The BrnT family toxin from Caulobacterales poses a problem of mixed chemistry. The site combines hydrophobic side chains on strands and helices with a loop crowded with acidic and basic residues, so an antibody has to cover greasy surface without leaving buried polar groups unpaired.

Target sequence: MKVGFDPGKDASNRAKHGLSLADADLGDWKAAFIALDDRRDYGEFRWYAYLPIDGRVHVAIYTERGDVTWMISLRRANAREVRKYDELRRR

Starting antibody Fv: VH: EVQLVESGGGLVQPGGSLRLSCAASGFTFGSSEMHWVRQAPGKGLEWVAYINVFFGITYYADSVKGRFTISADTSKNTAYLQMNSLRAEDTAVYYCARDIEYKPGKDFGMDYWGQGTLVTVSS VL: DIQMTQSPSSLSASVGDRVTITCRASQSTEIVVAWYQQKPGKAPKLLIYSTKKLASGVPSRFSGSRSGTDFTLTISSLQPEDFATYYCQQSSGSFTYTFGQGTKVEIK

Computed backbone of the complex, before any changes:
């Protein structure tokens, strides 16, 4: 997949979460759960996903710009989010 | 094979309530996006409601907001449409449909539909 | 909310004709469109998803395209089995999934 991001947001994400936004390219998107982010009217499609990366569920916020998956943030899922993911994926 | 089977339609008086069910099989229901779409006799298609089953996020057409509730039960692989305060204009065949999902870019289109269940709201 | 104005409301054409059906969106925001075929007494059938992608099992004479706020379904060579009503449906950041009014295609 093609992954893009703002370099300043990537630096911030690394400082906050210890993850590069580029790490989204390593995710198992076939196993992801995705929804539209409806918390605001962004004027564009924004999604959030529970995304497995190297066997651990992450929370990704992103948009699409052309054929590029444009990353906004990436963090490890907390225990409740992991539990929810595991319960539904095992089915 | 993907199957969607609606049930719960029938005759109901104005102001009454009815719950429709959409039993799903042949796909992973817990990661799916589901819609209800209705069609009044001799009329076009009208989108009614949406649910993202995993996240529980819902959207509604303005014509049904506050009266209808879409929900899902992953243990039964079933989506529901609770219809309250029914009106004559709610008379229609109600279809459930699955939204196609293609990751990470989100594709859109309802690739599987049930056969529909008739709801008649009449005095 | 985004409205989809579908035209024409009906048309008659001969087998082999090129048929074009248009849906116009009320706003120029980010939108994708699906196209459906419905025959009397049956559930709709998906033809085109995500504006221009052909659904599984759908003949290649069907195609979808976009120009600005205009979305188009084209049948390159109409066949007798294409007698049906056609609907567009939108998905957008407005969190609604509005249908066009429908186009009835009659074969002479």
């Amino acid at each position: 997949m093609k992954v893009g991001f703002d370099p300043g947001k990537d630096a911030s994400n690394r400082a906050k979460h210890g993850l590069s936004l580029a790490d989204a390219d390593l995710g198992d998107w076939k196993a992801a759960f995705i929804a539209l982010d409806d918390r605001r009217d962004y004027g564009e499609f924004r999604w959030y996903a529970y995304l497995p990366i190297d066997g651990r569920v992450h929370v990704a916020i992103y948009t699409e710009r052309g054929d590029v998956t444009w990353m906004i943030s990436l963090r490890r899922a907390n225990a409740r989010e992991v539990r929810k993911y595991d319960e539904l994926r095992r089915r | 094979e993907v199957q969607l089977v609606e049930s719960g339609g029938g005759l109901v008086q104005p102001g009454g309530s009815l719950r429709l069910s959409c039993a799903a099989s042949g796909f992973t229901f817990g990661s799916s996006e589901m819609h209800w779409v209705r069609q009044a006799p001799g009329k076009g298609l009208e989108w009614v409601a949406y649910i993202n089953v995993f996240f529980g996020i819902t959207y509604y057409a303005d014509s049904v907001k506050g009266r209808f509730t879409i929900s899902a039960d992953t243990s039964k692989n079933t989506a529901y449409l609770q219809m309250n305060s029914l009106r004559a204009e709610d008379t229609a065949v109600y279809y459930c449909a699955r939204d196609i999902e293609y990751k990470p870019g989100k594709d859109f289109g309802m690739d599987y539909w049930g056969q529909g269940t008739l709801v008649t709201v009449s005095s | 909310d985004i409205q989809m104005t579908q035209s024409p409301s009906s048309l008659s054409a001969s087998v082999g004709d090129r048929v074009t059906i248009t849906c116009r969106a009320s706003q120029s925001t980010e939108i994708v469109v699906a196209w459906y075929q419905q025959k009397p007494g049956k559930a709709p059938k998906l033809l085109i998803y995500s504006t221009k992608k052909l659904a599984s099992g759908v003949p290649s004479r069907f195609s979808g395209s976009r120009s600005g706020t205009d979305f188009t379904l084209t049948i390159s060579s109409l066949q007798p089995e294409d007698f049906a009503t056609y609907y567009c449906q939108q998905s957008s950041g407005s969190f609604t999934y509005t249908f066009g009014q429908g186009t009835k295609v009659e074969i002479k």

Binder residues are marked heavy or light and numbered sequentially along each chain, not by an antibody convention; all others belong to the toxin. Every structure and binding effect here is a model prediction, not an experimental result. Each mutant is built on the working design, the best so far, beginning with an Fv that has no reliably predicted binding mode.

## Mutant 1: heavy 57

Heavy Ile57→Asn, in CDR-H2, is predicted to strengthen binding greatly. The Fv now takes up a defined position, with the asparagine hydrogen-bonding to toxin Asp38 and the backbone of Leu36. An amide probably suits this spot because it satisfies polar groups that isoleucine could only cover. This becomes the working design.

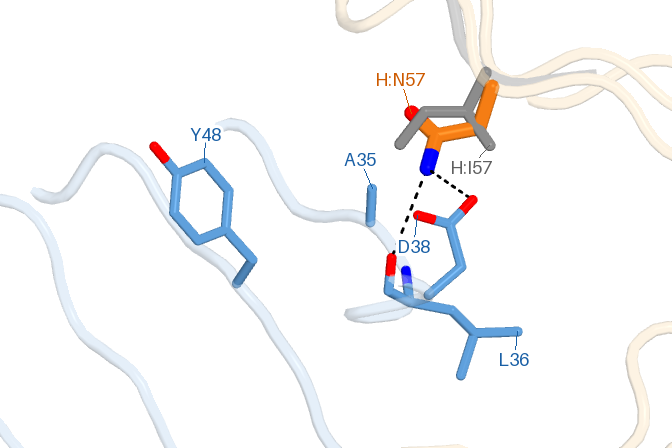
Heavy Ile57→Asn, with the old side chain gray, the new one orange, and toxin Ala35, Leu36, Asp38 and Tyr48 blue. These views use one predicted model apiece and draw its polar contacts as dashes; a bond that most other predictions lack is treated as absent in the text.

## Mutant 2: light 30

Light Glu30→Leu, in CDR-L1, is strongly disfavored by the calculation and is dropped. Glutamate lies against toxin Phe45 and hydrogen-bonds to its backbone. Leucine touches Glu44 and Phe45 but gives up that bond, and light Val32 also loses Phe45. The added hydrophobicity apparently cannot repay those losses.

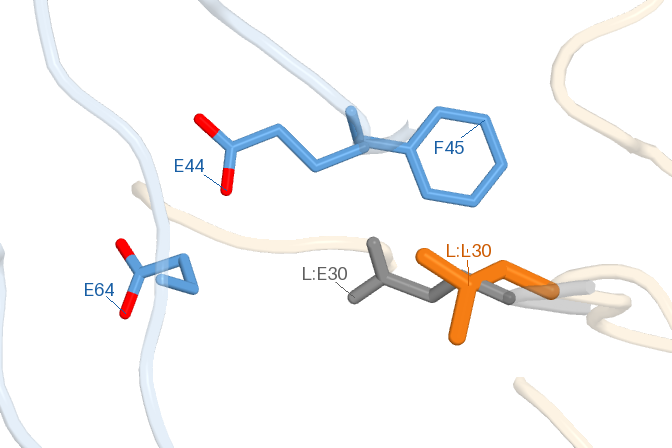
Light Glu30→Leu beside toxin Glu44, Phe45 and Glu64.

## Mutant 3: heavy 31 and 106, light 30

Heavy Ser31→Ile + heavy Lys106→Pro + light Glu30→Lys gives a much poorer predicted binder, with no dependable placement, and is set aside. In the working design, the serine touches toxin Phe33, the glutamate holds Phe45, and the lysine lies along Phe45 and Trp47 while its backbone bonds to Glu64. Proline may distort CDR-H3, or the charge reversal may hurt, but the effects cannot be separated.

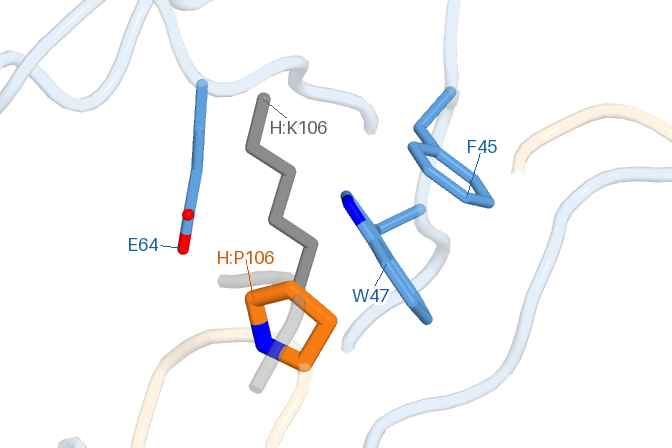
Heavy Lys106→Pro with toxin Phe45, Trp47 and Glu64.

## Mutant 4: heavy 31 and 104, light 93

With heavy Ser31→Ile + heavy Pro104→Arg + light Gly93→Pro, predicted affinity increases. In CDR-H1, isoleucine extends the contact from toxin Phe33 along the strand to Ile34 and Ala35. In CDR-H3, arginine keeps Met1 and trades packing against Trp29 and Tyr62 for a bond from its own backbone to Tyr62. In CDR-L3, proline settles against Gly43, Glu44 and Phe45, a loop that glycine only grazes.

Nearby, heavy Asn52 shifts its hydrogen bonding from the Ile34 backbone to the Leu36 backbone and Asp38, while heavy Phe54 leaves Phe33 and Tyr85. No swap can be credited alone, and all three enter the working design.

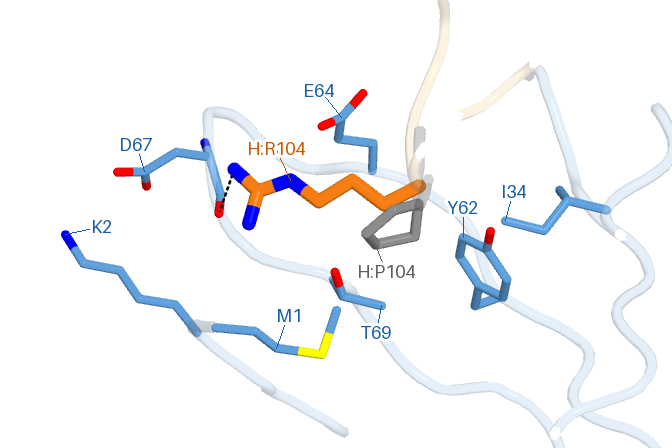
Heavy Pro104→Arg among toxin Met1, Ile34, Tyr62 and Glu64.

## Mutant 5: heavy 55

Heavy Phe55→Met, in CDR-H2, is predicted to weaken binding, so phenylalanine stays. Both side chains meet toxin Arg39 and Tyr48, but a flat ring may fit them better than a flexible thioether. Heavy Ile31 also loses Ile34 and Ala35, although the heavy Phe54 backbone gains a bond to Lys84 and light Phe95 reaches Arg40.

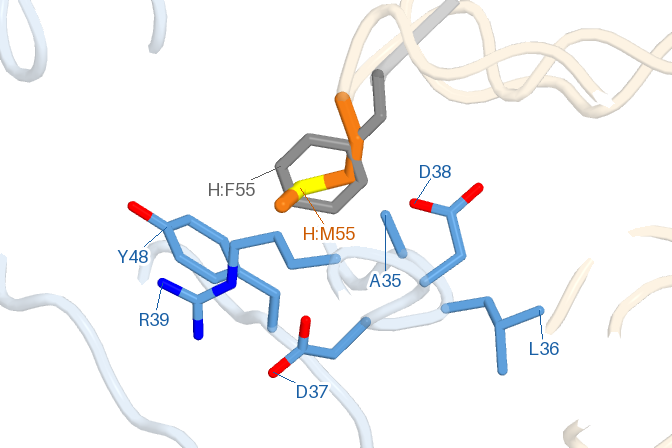
Heavy Phe55→Met near toxin Asp37, Arg39 and Tyr48.

## Mutant 6: light 93

Light Pro93→Leu leaves predicted affinity essentially unchanged. Leucine covers the same toxin residues, Gly43, Glu44 and Phe45, so the proline ring seems dispensable. Heavy Phe55 gains Asp37, while heavy Ile31 loses Ala35 and heavy Tyr59 loses its bond to the Asp38 backbone. The working design keeps proline.

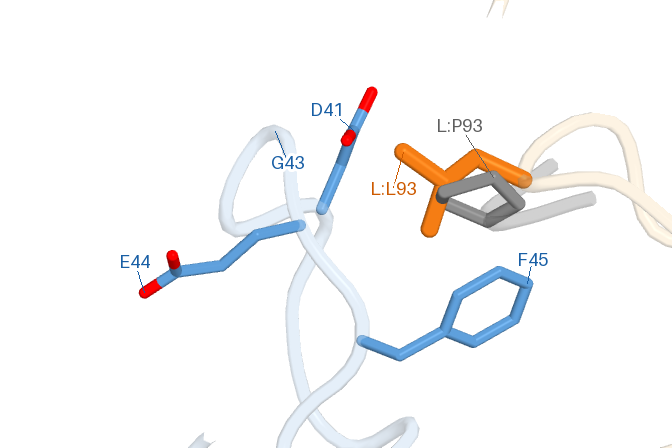
Light Pro93→Leu beside toxin Asp41, Gly43, Glu44 and Phe45.

## Mutant 7: heavy 104

The heavy Arg104→Trp mutant is expected to be a weaker binder and is not kept. Tryptophan still rests on toxin Met1, but the backbone bond to Tyr62 disappears and the heavy Gly105 backbone bonds to Glu64. Since these changes involve the main chain, the bulky indole may be nudging CDR-H3 into a less suitable position.

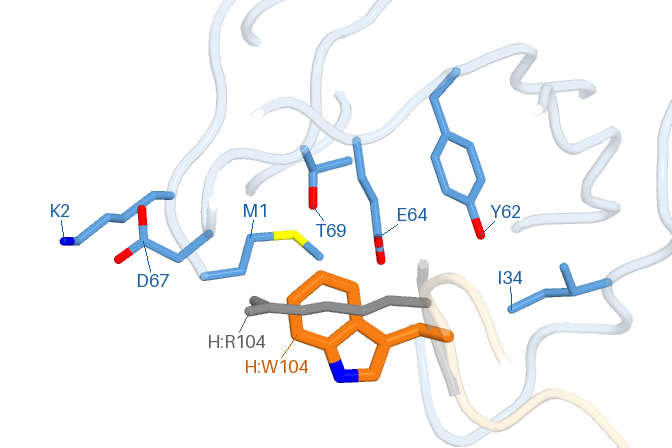
Heavy Arg104→Trp with toxin Met1, Tyr62 and Glu64.

## Mutant 8: light 93

For light Pro93→Ile, predicted affinity decreases sharply, and proline remains. The local contacts do not explain this, as isoleucine also covers toxin Gly43, Glu44 and Phe45. Farther away, heavy Ile31 loses Ile34 and Ala35, heavy Asn52 returns from the Leu36 backbone to that of Ile34, and heavy Phe54 gains Phe33 and a bond to Lys84. Given that leucine is tolerated, branching next to the backbone may be what disturbs the fit.

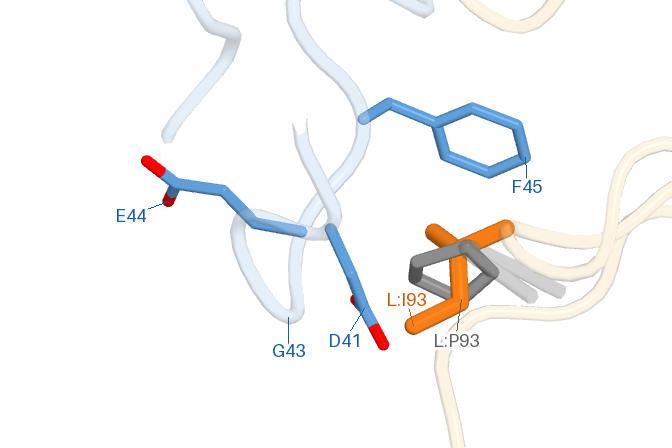
Light Pro93→Ile against toxin Gly43, Glu44 and Phe45.

## Mutant 9: heavy 54

Heavy Phe54→Tyr, in CDR-H2, makes a far poorer predicted binder and is discarded. Phenylalanine nestles among toxin Ala35, Tyr48, Tyr50 and Lys84. Tyrosine retains only Ala35 of these and reaches Leu88, while heavy Ile31 slips off Ile34 and Ala35. The pocket probably has no room or partner for the hydroxyl.

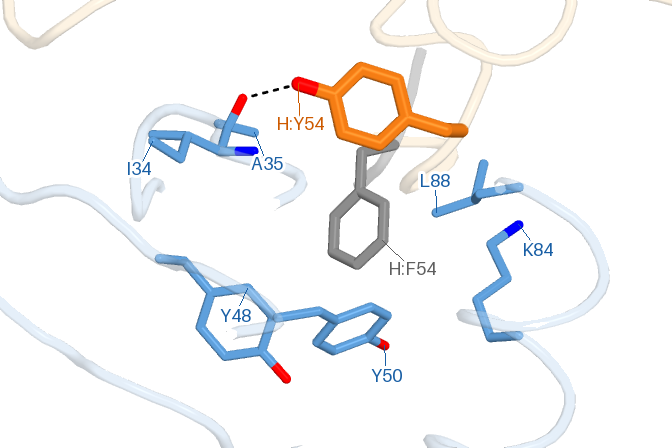
Heavy Phe54→Tyr amid toxin Ala35, Tyr48, Tyr50, Lys84 and Leu88.

## Mutant 10: heavy 57 and 106, light 30

The calculation heavily disfavors heavy Asn57→Asp + heavy Lys106→Ser + light Glu30→Met and finds no convincing complex. In the working design, which stands, these positions contact toxin Asp38, Trp47 and Phe45, respectively. Aspartate would plausibly repel Asp38, and serine may be too short to reach Trp47, but no single cause is isolated.

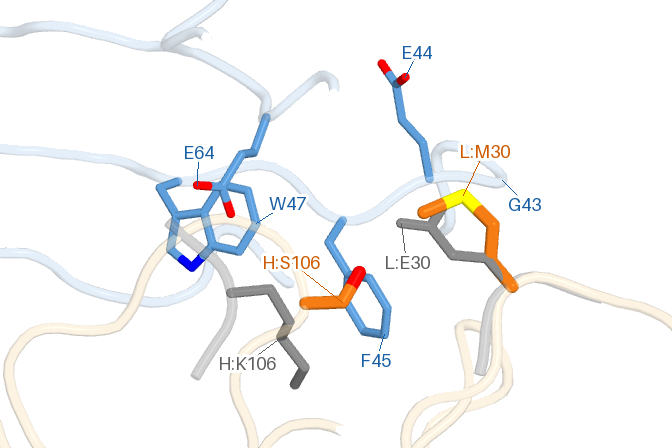
Light Glu30→Met and heavy Lys106→Ser, laid onto the working design's pose near toxin Phe45, Trp47 and Glu64.

## Mutant 11: heavy 31 and 55, light 94

Heavy Ile31→Met + heavy Phe55→Lys + light Ser94→Asn is expected to be a much weaker binder, and none of it carries forward. The swaps replace an isoleucine on the toxin's Phe33 strand, a ring against Arg39 and Tyr48, and a serine that just brushes Asp41. Lysine beside Arg39 could be repulsive, though this is conjecture because the mutant cannot be reliably placed.

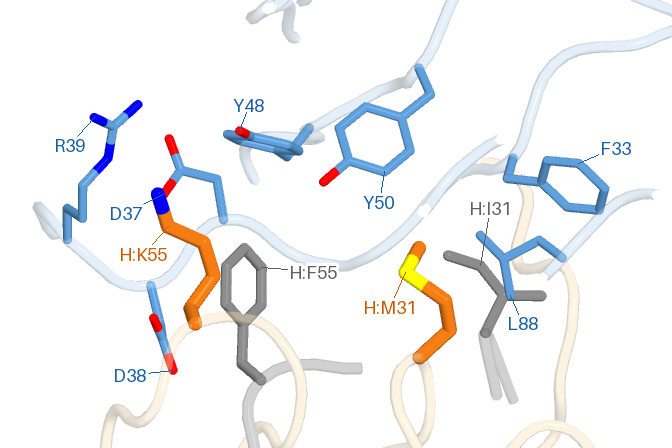
Heavy Phe55→Lys and heavy Ile31→Met with toxin Phe33, Arg39, Tyr48 and Leu88.

## Mutant 12: light 92

Light Ser92→Asp, in CDR-L3, is neither favored nor disfavored by the calculation. Either residue only skims toxin Phe45, so the new charge probably stays in solvent. Serine is retained.

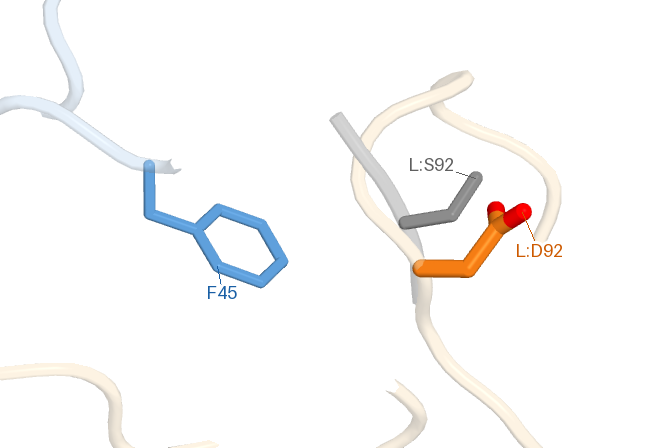
Light Ser92→Asp near toxin Phe45.

## Mutant 13: heavy 57

Heavy Asn57→Leu is predicted to weaken binding severely, so asparagine stays. Its hydrogen bonds to the side chain and backbone of toxin Asp38 give way to simple packing against Asp38 and Arg39. Heavy Tyr50 picks up a bond to Asp38, but heavy Ile31 loses Ile34 and Ala35. Like the original isoleucine, leucine seems ill-suited to facing a carboxylate.

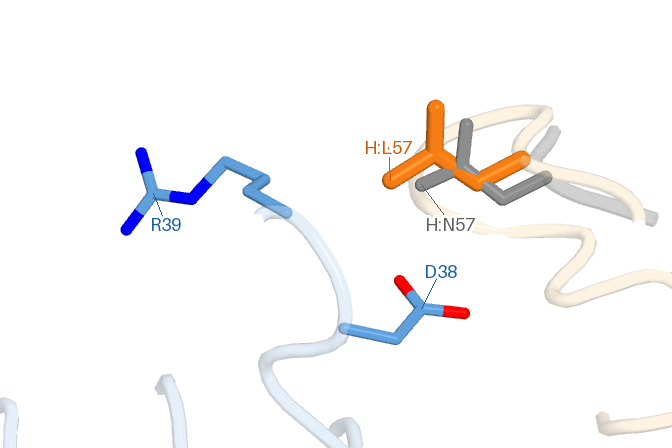
Heavy Asn57→Leu facing toxin Asp38 and Arg39.

## Mutant 14: heavy 54

With heavy Phe54→Val, predicted affinity decreases, and the working design is unchanged. Valine, presumably too small for the pocket by toxin Tyr48 and Tyr50, meets Phe33 and Leu88 as the Fv shifts. The backbones of heavy Gly30 and Val53 bond to Arg91, and heavy Phe55 finds Phe33. In exchange, heavy Ile31 loses Ile34 and Ala35, and heavy Asn52 releases the Leu36 backbone.

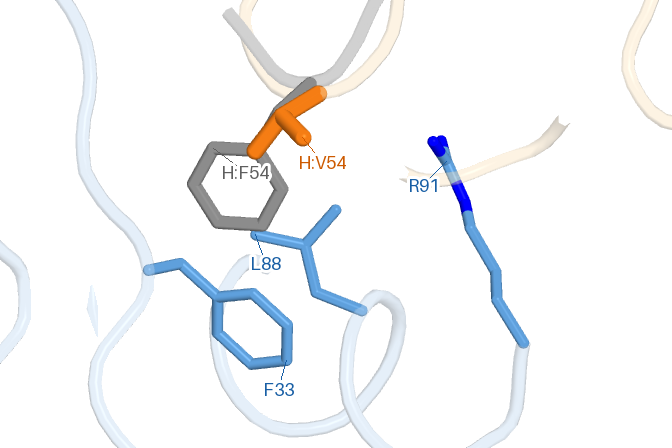
Heavy Phe54→Val near toxin Phe33, Leu88 and Arg91, with the old binder laid onto the new pose.

## Mutant 15: light 97

Light Tyr97→Trp, in CDR-L3, yields a better predicted binder and joins the working design. Tyrosine hardly reaches toxin Leu36, and tryptophan has no consistent toxin contact at all. However, light Phe95 gains Arg40 and Asp41, and heavy Thr28 bonds to the Arg91 backbone. The benefit looks indirect, perhaps because the larger ring braces the loop.

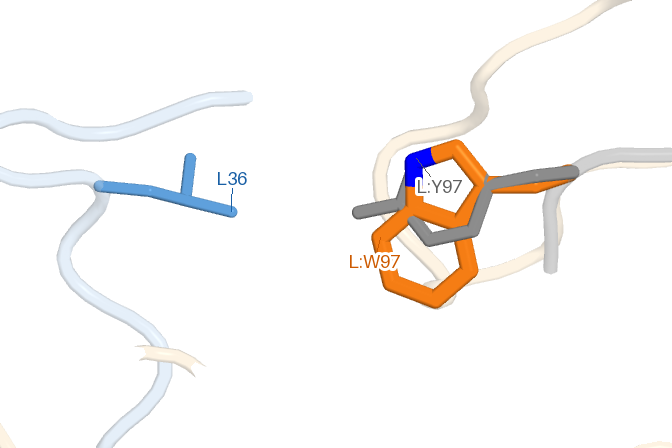
Light Tyr97→Trp with toxin Leu36.

## What the toxin asks of a binder

Mutant 15 is the best design overall, a far better predicted binder than the start, with a confidently modelled interface. It carries heavy Ser31→Ile + heavy Ile57→Asn + heavy Pro104→Arg + light Gly93→Pro + light Tyr97→Trp.

Final sequence: VH: EVQLVESGGGLVQPGGSLRLSCAASGFTFGISEMHWVRQAPGKGLEWVAYINVFFGNTYYADSVKGRFTISADTSKNTAYLQMNSLRAEDTAVYYCARDIEYKRGKDFGMDYWGQGTLVTVSS VL: DIQMTQSPSSLSASVGDRVTITCRASQSTEIVVAWYQQKPGKAPKLLIYSTKKLASGVPSRFSGSRSGTDFTLTISSLQPEDFATYYCQQSSPSFTWTFGQGTKVEIK

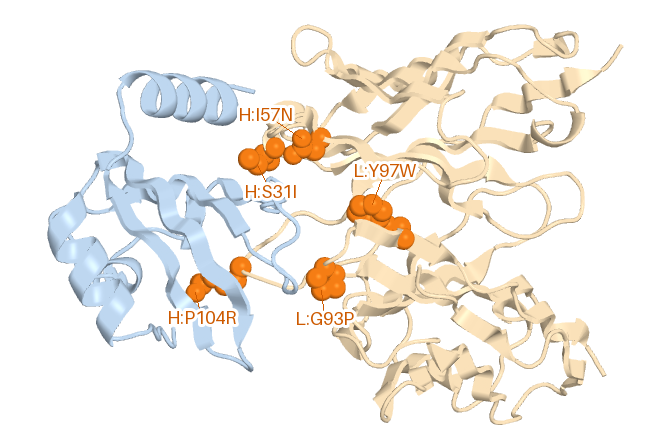
The final complex, with the toxin pale blue, the binder pale orange, and side chains that differ from the start as orange spheres.

The predictions favor neutral hydrogen-bonding partners around toxin Asp38, most clearly heavy Asn57, accompanied by heavy Asn52 and Tyr59. Beside this polar center they favor close hydrophobic packing: phenylalanines at heavy 54 and 55 around Tyr48, and heavy Ile31 along Phe33 to Ala35. That isoleucine is never tested alone, but its loss of Ile34 and Ala35 recurs in disfavored mutants.

In the favored model, heavy Tyr102 covers the same strand and Trp47, while heavy Arg104 and Lys106 supply long side chains for packing and backbone bonds to Tyr62 and Glu64. Proline or leucine suits light 93 against the Phe45 loop, and light Phe95 covers the stretch around Arg40, apparently helped by tryptophan at light 97.

The predictions argue against an aliphatic residue at heavy 57, a hydroxylated or much smaller side chain at heavy 54, methionine at heavy 55, tryptophan at heavy 104, isoleucine at light 93 and leucine at light 30. On this surface, they do not reward trading a hydrogen bond for extra hydrophobic bulk.